# Mutating a nanobody against a cupin domain

The starting design was a 120-residue nanobody (VHH) directed at a cupin type-2 domain-containing protein from an unclassified Candidatus Omnitrophota bacterium.

Target: MARVVTRSYRRPGKLLPQSARHFKGRSIRLPAGEAVEWHSTRRREEVILIFRGSVSLEVRDGDGRIHATRLTDGRLAFITPQVWHRVVNRSRRQAHYLYITA

Starting binder: QVQLVETGGGLVQAGGSLRLSCAASGNSSFLHSLGWFRQAPGKQRELVAAITMYDDTTYADSVKGRFTISRDNTKGSVYLQMNSLKPEDTAVYYCAAIISPRLGTGARYWGRGTQVTVSS

A model of the two together, with the target as the first chain:
């Protein structure tokens, strides 16, 4: 019975097995000009890691203002619960990233 | 570009069931919220059900308890199980990539639609 499960994080889709009780995650290929649209993780913390290209992480604060942070290959962002955000690829190339929440 | 294709529509008697399927072409890994809208003749298109990447679901009041949305995150497919169908469920059903799961606002991508007809 294996206690270690491995999976390529480069292949898009679900990263973690159904048996995972706390972590959820996905690998995402984000085409140029597209977005993972506005959402929040509700009660969960989120880590976003860019492993190819660049994206704009856009966050809406309590006043409704939008703050954008550019994330490139090799960068990691931490997002606290309840934060409304989207990930936008404003570049001309596909971007690759993953998220993990808990 | 992403294309959404619906299947499973048809004619069914009241009280019957249908299962709609929606397949996304190519790379659907960035589509956070997917769902179903419907439009009856002469009426506005309305959100029926939505599901997020986190499996959070939203249903229109008129279908709660009768319809179930689910998502195969490995294939990027979304399904709508429709039970206890009523004549008022008759509409064209559209799969959609939803801009905001909260408000049932418009969608970034739409399928062509599949007809569901419920006879008395």
């Amino acid at each position: 019975m294996a206690r270690v499960v491995t999976r390529s994080y480069r292949r898009p889709g679900k990263l973690l097995p159904q048996s995972a009780r706390h972590f959820k995650g996905r690998s995402i290929r984000l085409p140029a000009g597209e977005a993972v649209e506005w959402h929040s993780t509700r009660r969960r913390e989120e880590v976003i890691l860019i492993f190819r290209g660049s994206v704009s992480l856009e966050v809406r604060d309590g006043d409704g203002r939008i703050h954008a942070t550019r994330l490139t290959d090799g960068r990691l962002a931490f997002i606290t619960p309840q934060v409304w955000h989207r990930v936008v690829n404003r570049s001309r190339r596909q971007a690759h990233y993953l998220y993990i929440t808990a | 570009q992403v294309q959404l294709v619906e299947t499973g529509g048809g004619l069914v008697q009241a009280g019957g069931s249908l299962r709609l399927s929606c397949a996304a072409s190519g790379n659907s890994s960035f589509l956070h919220s997917l769902g179903w809208f419907r439009q009856a003749p002469g009426k506005q298109r309305e959100l029926v059900a939505a599901i997020t990447m986190y499996d959070d679901t939203t249903y229109a009041d008129s279908v709660k308890g009768r319809f179930t949305i689910s998502r195969d995150n490995t294939k990027g497919s979304v399904y709508l199980q429709m039970n206890s169908l009523k004549p008022e469920d008759t509409a064209v059903y559209y799969c959609a990539a939803i801009i905001s799961p909260r408000l049932g606002t418009g969608a970034r991508y739409w399928g062509r639609g599949t007809q569901v007809t419920v006879s008395s």

Numbering runs sequentially along each chain, without an antibody scheme. All structures and binding changes were computed by a model, and none was measured.

The binder's CDR1 lay along the target's R29–H39 stretch, while CDR2 residues M53 and Y54 sat around target Y99. In CDR3, R108 and Y109 met target E34. Framework N73 hydrogen-bonded to target R26, with the like-charged R71 nearby.

Each mutant was built on, and compared with, the best design so far, called the template. Mutations always refer to the binder.

## 1. F30K, R102N

F30 rested against target L30, P31 and E34, while R102 in CDR3 grazed target W84. Carrying both mutations, the binder was predicted to be far weaker than the template. No reliable pose emerged. Lysine may have been a poor substitute for a ring on this largely nonpolar patch.

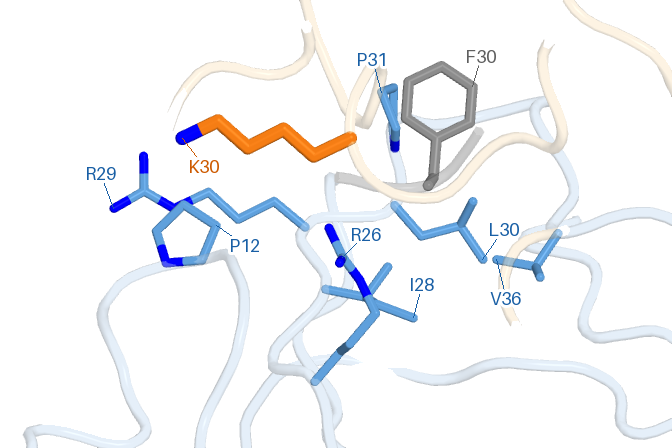
F30K overlaid on the earlier pose near target L30 and P31, with the old side chain gray, the new one orange and target residues blue. The close-ups each come from a single predicted structure, whose polar contacts are dashed; the text follows the consensus of the predictions, so the two can differ.

## 2. F30N, R102K

The same two positions changed, this time preserving the positive charge near target W84. The model suggested that the pair left affinity much lower, again without a dependable pose. Losing the F30 ring was the likelier cause, though neither mutation was isolated.

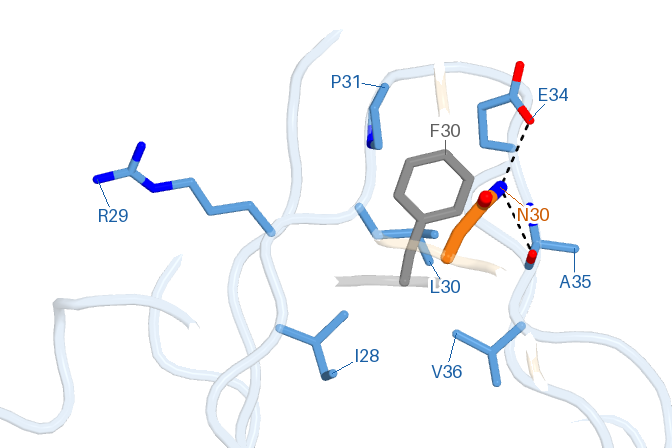
F30N near target L30, P31 and E34.

## 3. F30L, R108T, Y109F

All three original residues touched target E34, R108 through a salt bridge and Y109 through a hydrogen bond. With these mutations included, the binder was expected to underperform the template badly. It could not be placed confidently, perhaps because a smaller residue 30 coincided with removal of both polar partners of E34.

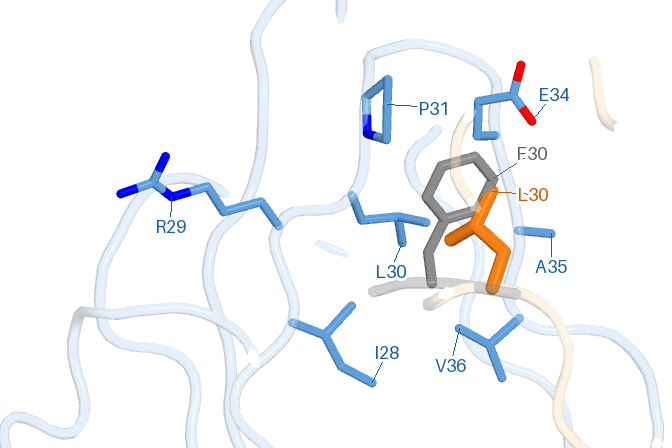
F30L near target L30, P31 and E34.

## 4. H32F

H32 in CDR1 lay against target V36 and H39. Introducing H32F raised predicted affinity, and this mutant became the template. F32 kept both neighbors, while binder Y54 gained a hydrogen bond to target E46 and contact with T101. A less polar ring probably suited the valine better.

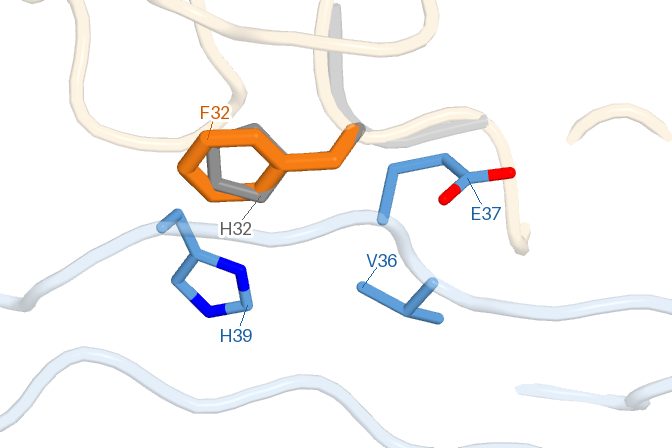
H32F beside target V36 and H39.

## 5. I99T

I99 in CDR3 leaned on target E37. Carrying I99T, the binder was probably far weaker than the template. With no trustworthy pose, the cause remained unclear.

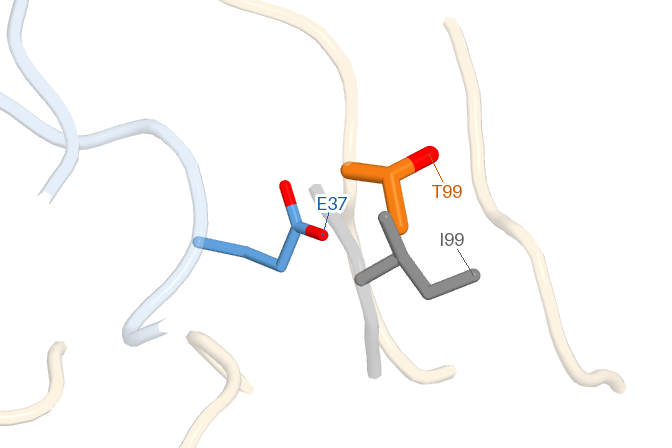
I99T near target E37.

## 6. I98S, I99T

The mutation beside target E37 was now paired with one at I98, which had no stable target contact. The model suggested that the pair left affinity higher than before, and both entered the template.

T99 formed a backbone-to-backbone hydrogen bond with target E37, and binder S100 settled against that glutamate. Binder M53 traded packing against target R26 for a backbone hydrogen bond, while Y54 lost contact with target K24 and T101. Since I99T alone had fared badly, I98S made the difference in that background, possibly by letting the loop rearrange.

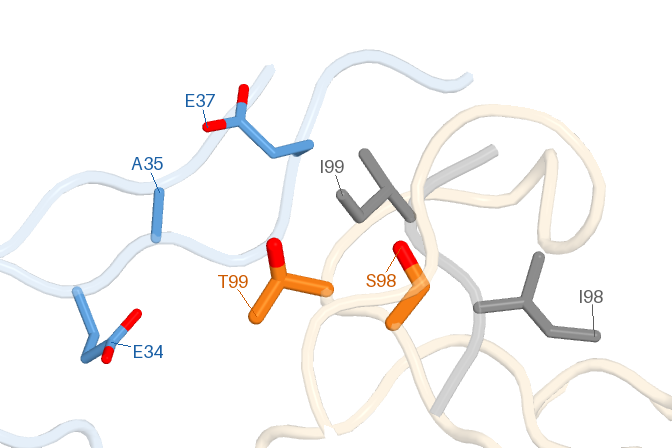
I98S and I99T near target E34, A35 and E37, with the old binder overlaid on the new pose.

## 7. N27D, S29G, D56N

N27 and S29 hydrogen-bonded to the backbone of target R29, and D56 in CDR2 formed a salt bridge with target R42. With these mutations, the binder was expected to underperform the template. D27 gained a salt bridge to R29 and a hydrogen bond to target Q94, but G29 merely brushed I28, and N56 scarcely reached R42. The gains apparently could not replace the original bonds.

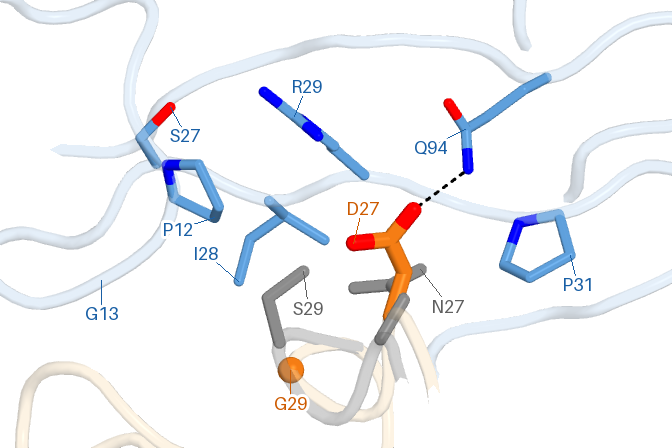
N27D and S29G near target I28, R29 and Q94.

## 8. T99L, T105S, G106D

T99 held the backbone bond to target E37, whereas T105 and G106 made no lasting contact. Introducing the three mutations kept predicted affinity about level, so the template stayed. L99 retained the bond, which needs no particular side chain. Binder S100 lost contact with E37 and Y109 its hydrogen bond to target E34, with little net effect.

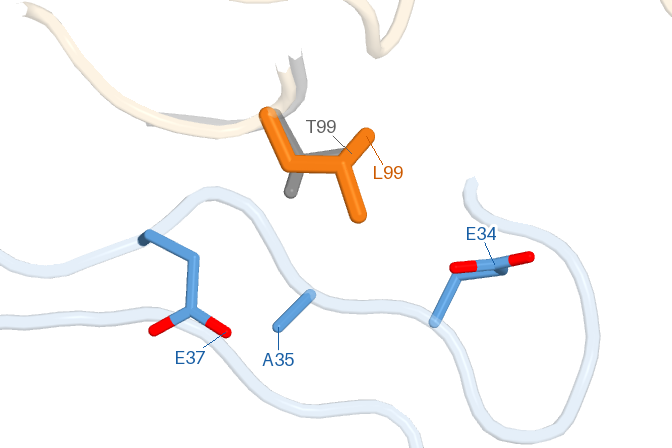
T99L near target E34, A35 and E37.

## 9. F30Y, Y54W, R108V

F30 covered target L30, P31 and E34, and R108 paired with E34. Y54 touched target H39, T41 and Y99 and hydrogen-bonded to E46. Carrying these mutations, the binder was probably about as strong as the template, which was retained.

Y30 preserved its patch, W54 kept H39 and T41, and V108 disengaged. Keeping both positions aromatic may have sufficed, and the E34 salt bridge seemed dispensable here.

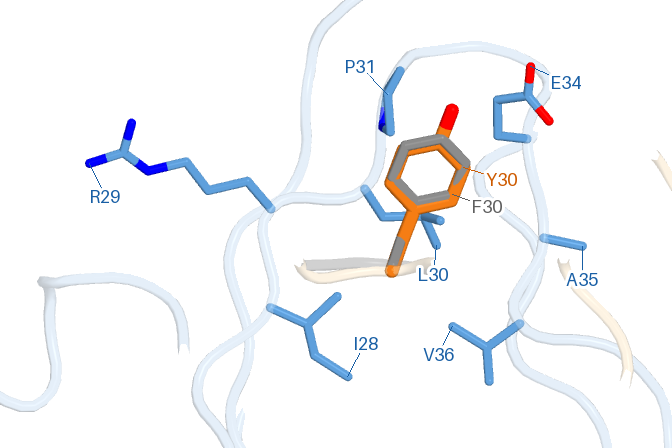
F30Y against target L30, P31 and E34.

## 10. S29D, R108G

S29 bonded to the target's R29 backbone, and R108 to E34. The model suggested that these mutations lowered affinity. D29 kept the hydrogen bond, added a salt bridge to R29 and touched target P12 and I28. G108 made no stable contact, and binder Y109 lost its bond to E34. Crowding at 29 or a looser CDR3 may have outweighed the new charge pair.

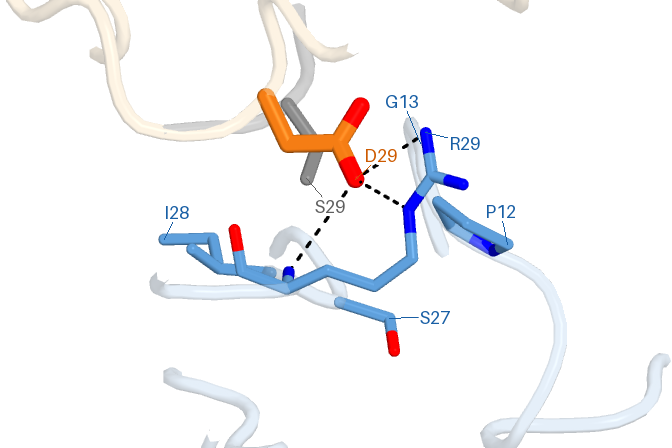
S29D among target P12, I28 and R29.

## 11. N27E, D56Y, T99G

N27 and T99 bonded to the target backbone at R29 and E37 respectively, while D56 paired with R42. With all three mutated, the binder was predicted to underperform the template. G99 kept its bond, but E27 only rested against target R29 and P31, and Y56 against R42. Trading polar bonds for simple contact probably hurt.

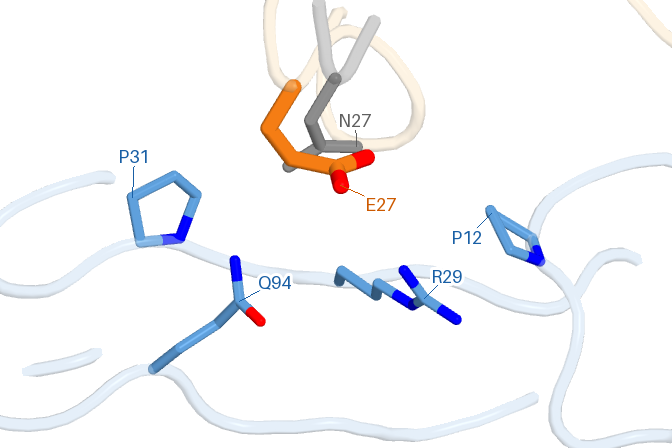
N27E near target R29 and P31.

## 12. S29T, D56L

S29 and D56 engaged target R29 and R42 respectively. Introducing these mutations lowered computed affinity. T29 kept the backbone bond and touched target P12, whereas L56 only grazed R42. The lost salt bridge was a plausible cause, although threonine's extra bulk could have contributed.

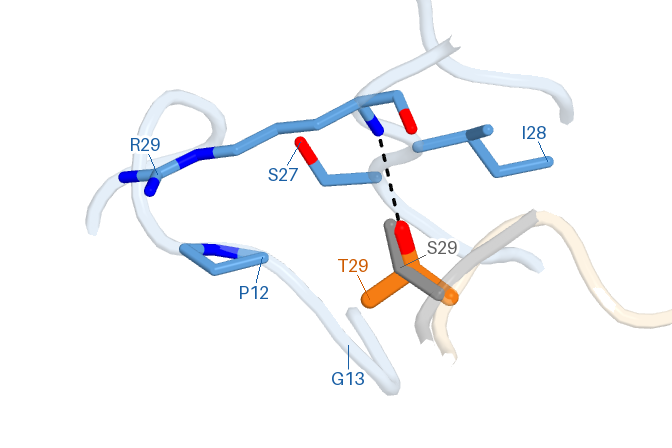
S29T near target P12 and R29.

## 13. S29M

Here S29, hydrogen-bonded to the target's R29 backbone, changed alone. Carrying S29M, the binder was probably far weaker than the template, and no credible pose was found. Methionine lacks the hydroxyl and was likely too long for the site.

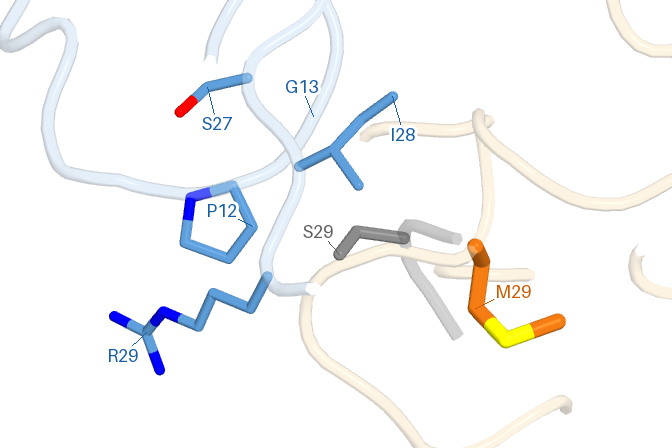
S29M overlaid on the earlier pose near target P12, I28 and R29.

## 14. F32L, Y54F, R108K

F32 touched target V36 and H39, Y54 lay among H39, T41, Y99 and E46, and R108 paired with E34. The model suggested that these mutations left affinity lower. K108 kept the salt bridge, but L32 lost H39. F54 kept only T41 of its old neighbors, adding a backbone bond to target K24, and binder D56 lost its bridge to R42. Reduced packing around H39 may have unsettled CDR2.

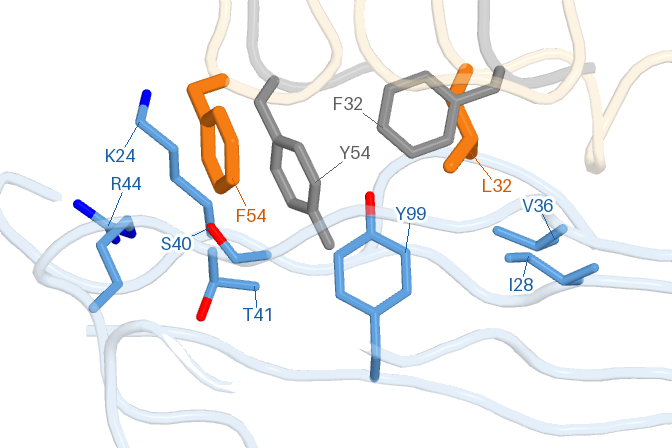
Y54F and F32L near target K24, V36, T41 and Y99.

## 15. S29H, F30L, Y54W

S29 bonded to target R29, F30 covered L30, P31 and E34, and Y54 adjoined H39, T41, Y99 and E46. With these mutations, the binder was expected to underperform the template. H29 kept its bond, L30 reached only target P31, and W54 touched K24, H39 and Y99. Binder N27 and D56 lost their bonds to R29 and R42. Since Y54W had been tolerated in mutant 9, the CDR1 mutations were the likelier cause.

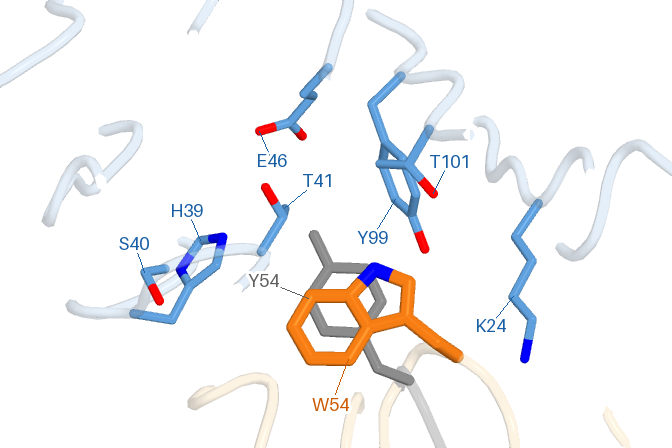
Y54W near target K24, H39 and Y99.

## 16. N27W

N27 hydrogen-bonded to the target's R29 backbone. Introducing N27W sharply lowered predicted affinity. W27 found no stable contact, and binder P101 lost contact with target W38. The bulky ring apparently offered nothing to replace the amide's bond.

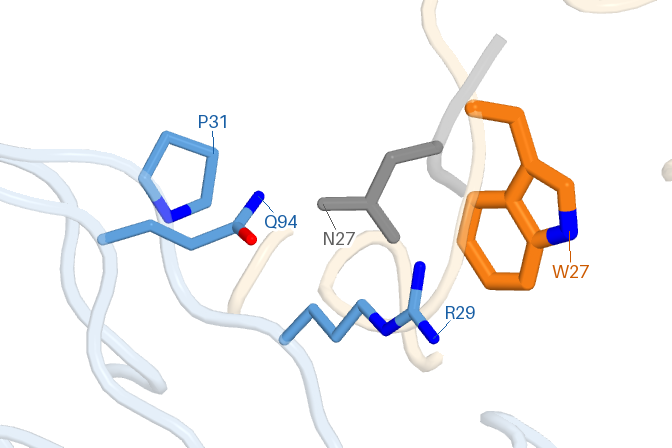
N27W near target R29, P31 and Q94.

## 17. L31F, S100G, G104T

L31 and G104 had no persistent target contact, while S100 lay against target E37. Carrying these mutations, the binder was probably stronger than the template, and it took its place. F31 and T104 remained uninvolved, G100 only skimmed E37, and binder P101 lost contact with target W38. The contacts did not explain the gain, which may have reflected loop shape.

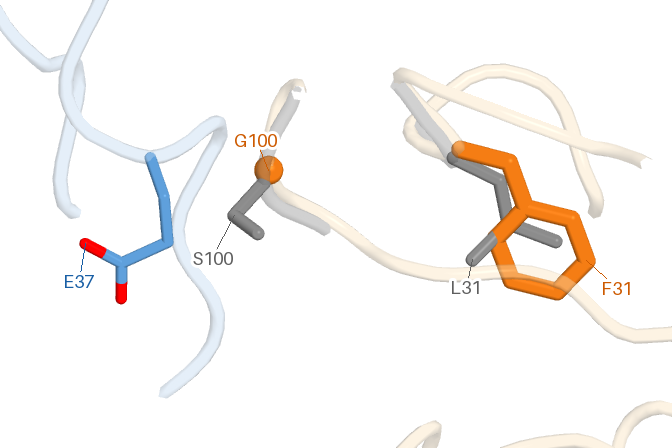
S100G and L31F, with target E37.

## What the target favored

Mutant 17 was the best design, predicted to bind far better than the start through a confidently modelled interface. It carried L31F, H32F, I98S, I99T, S100G and G104T.

Final binder: QVQLVETGGGLVQAGGSLRLSCAASGNSSFFFSLGWFRQAPGKQRELVAAITMYDDTTYADSVKGRFTISRDNTKGSVYLQMNSLKPEDTAVYYCAASTGPRLTTGARYWGRGTQVTVSS

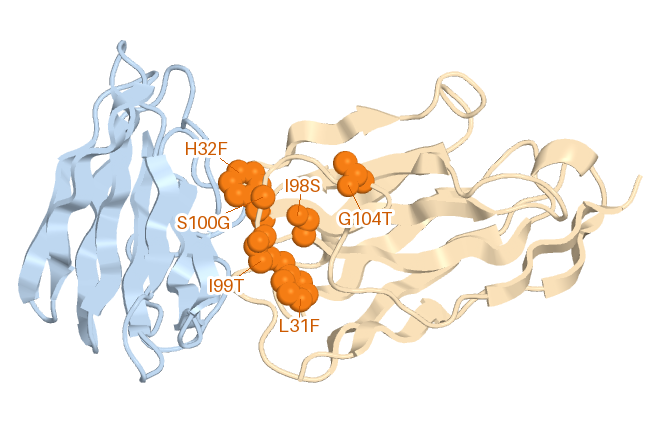
The final complex, with the target pale blue, the binder pale orange and side chains differing from the start as orange spheres.

The predictions favored aromatic rings at three binder positions: phenylalanine or tyrosine at 30 against target L30, P31 and E34, phenylalanine at 32 against V36 and H39, and tyrosine or possibly tryptophan at 54 near H39 and T41. They also favored small polar N27 and S29 for the target's R29 backbone, and acidic D56 for R42, although D56 was never mutated alone.

In CDR3, threonine or leucine at 99 worked alongside S98, bonding to target E37 through the backbone. R108 and Y109 still engaged target E34, but each bond could be lost with little predicted cost in some combination.

The predictions disfavored bulk or acidic replacements at 27 and 29, nonaromatic residues at 30, loss of the charge at 56, and I99T without I98S.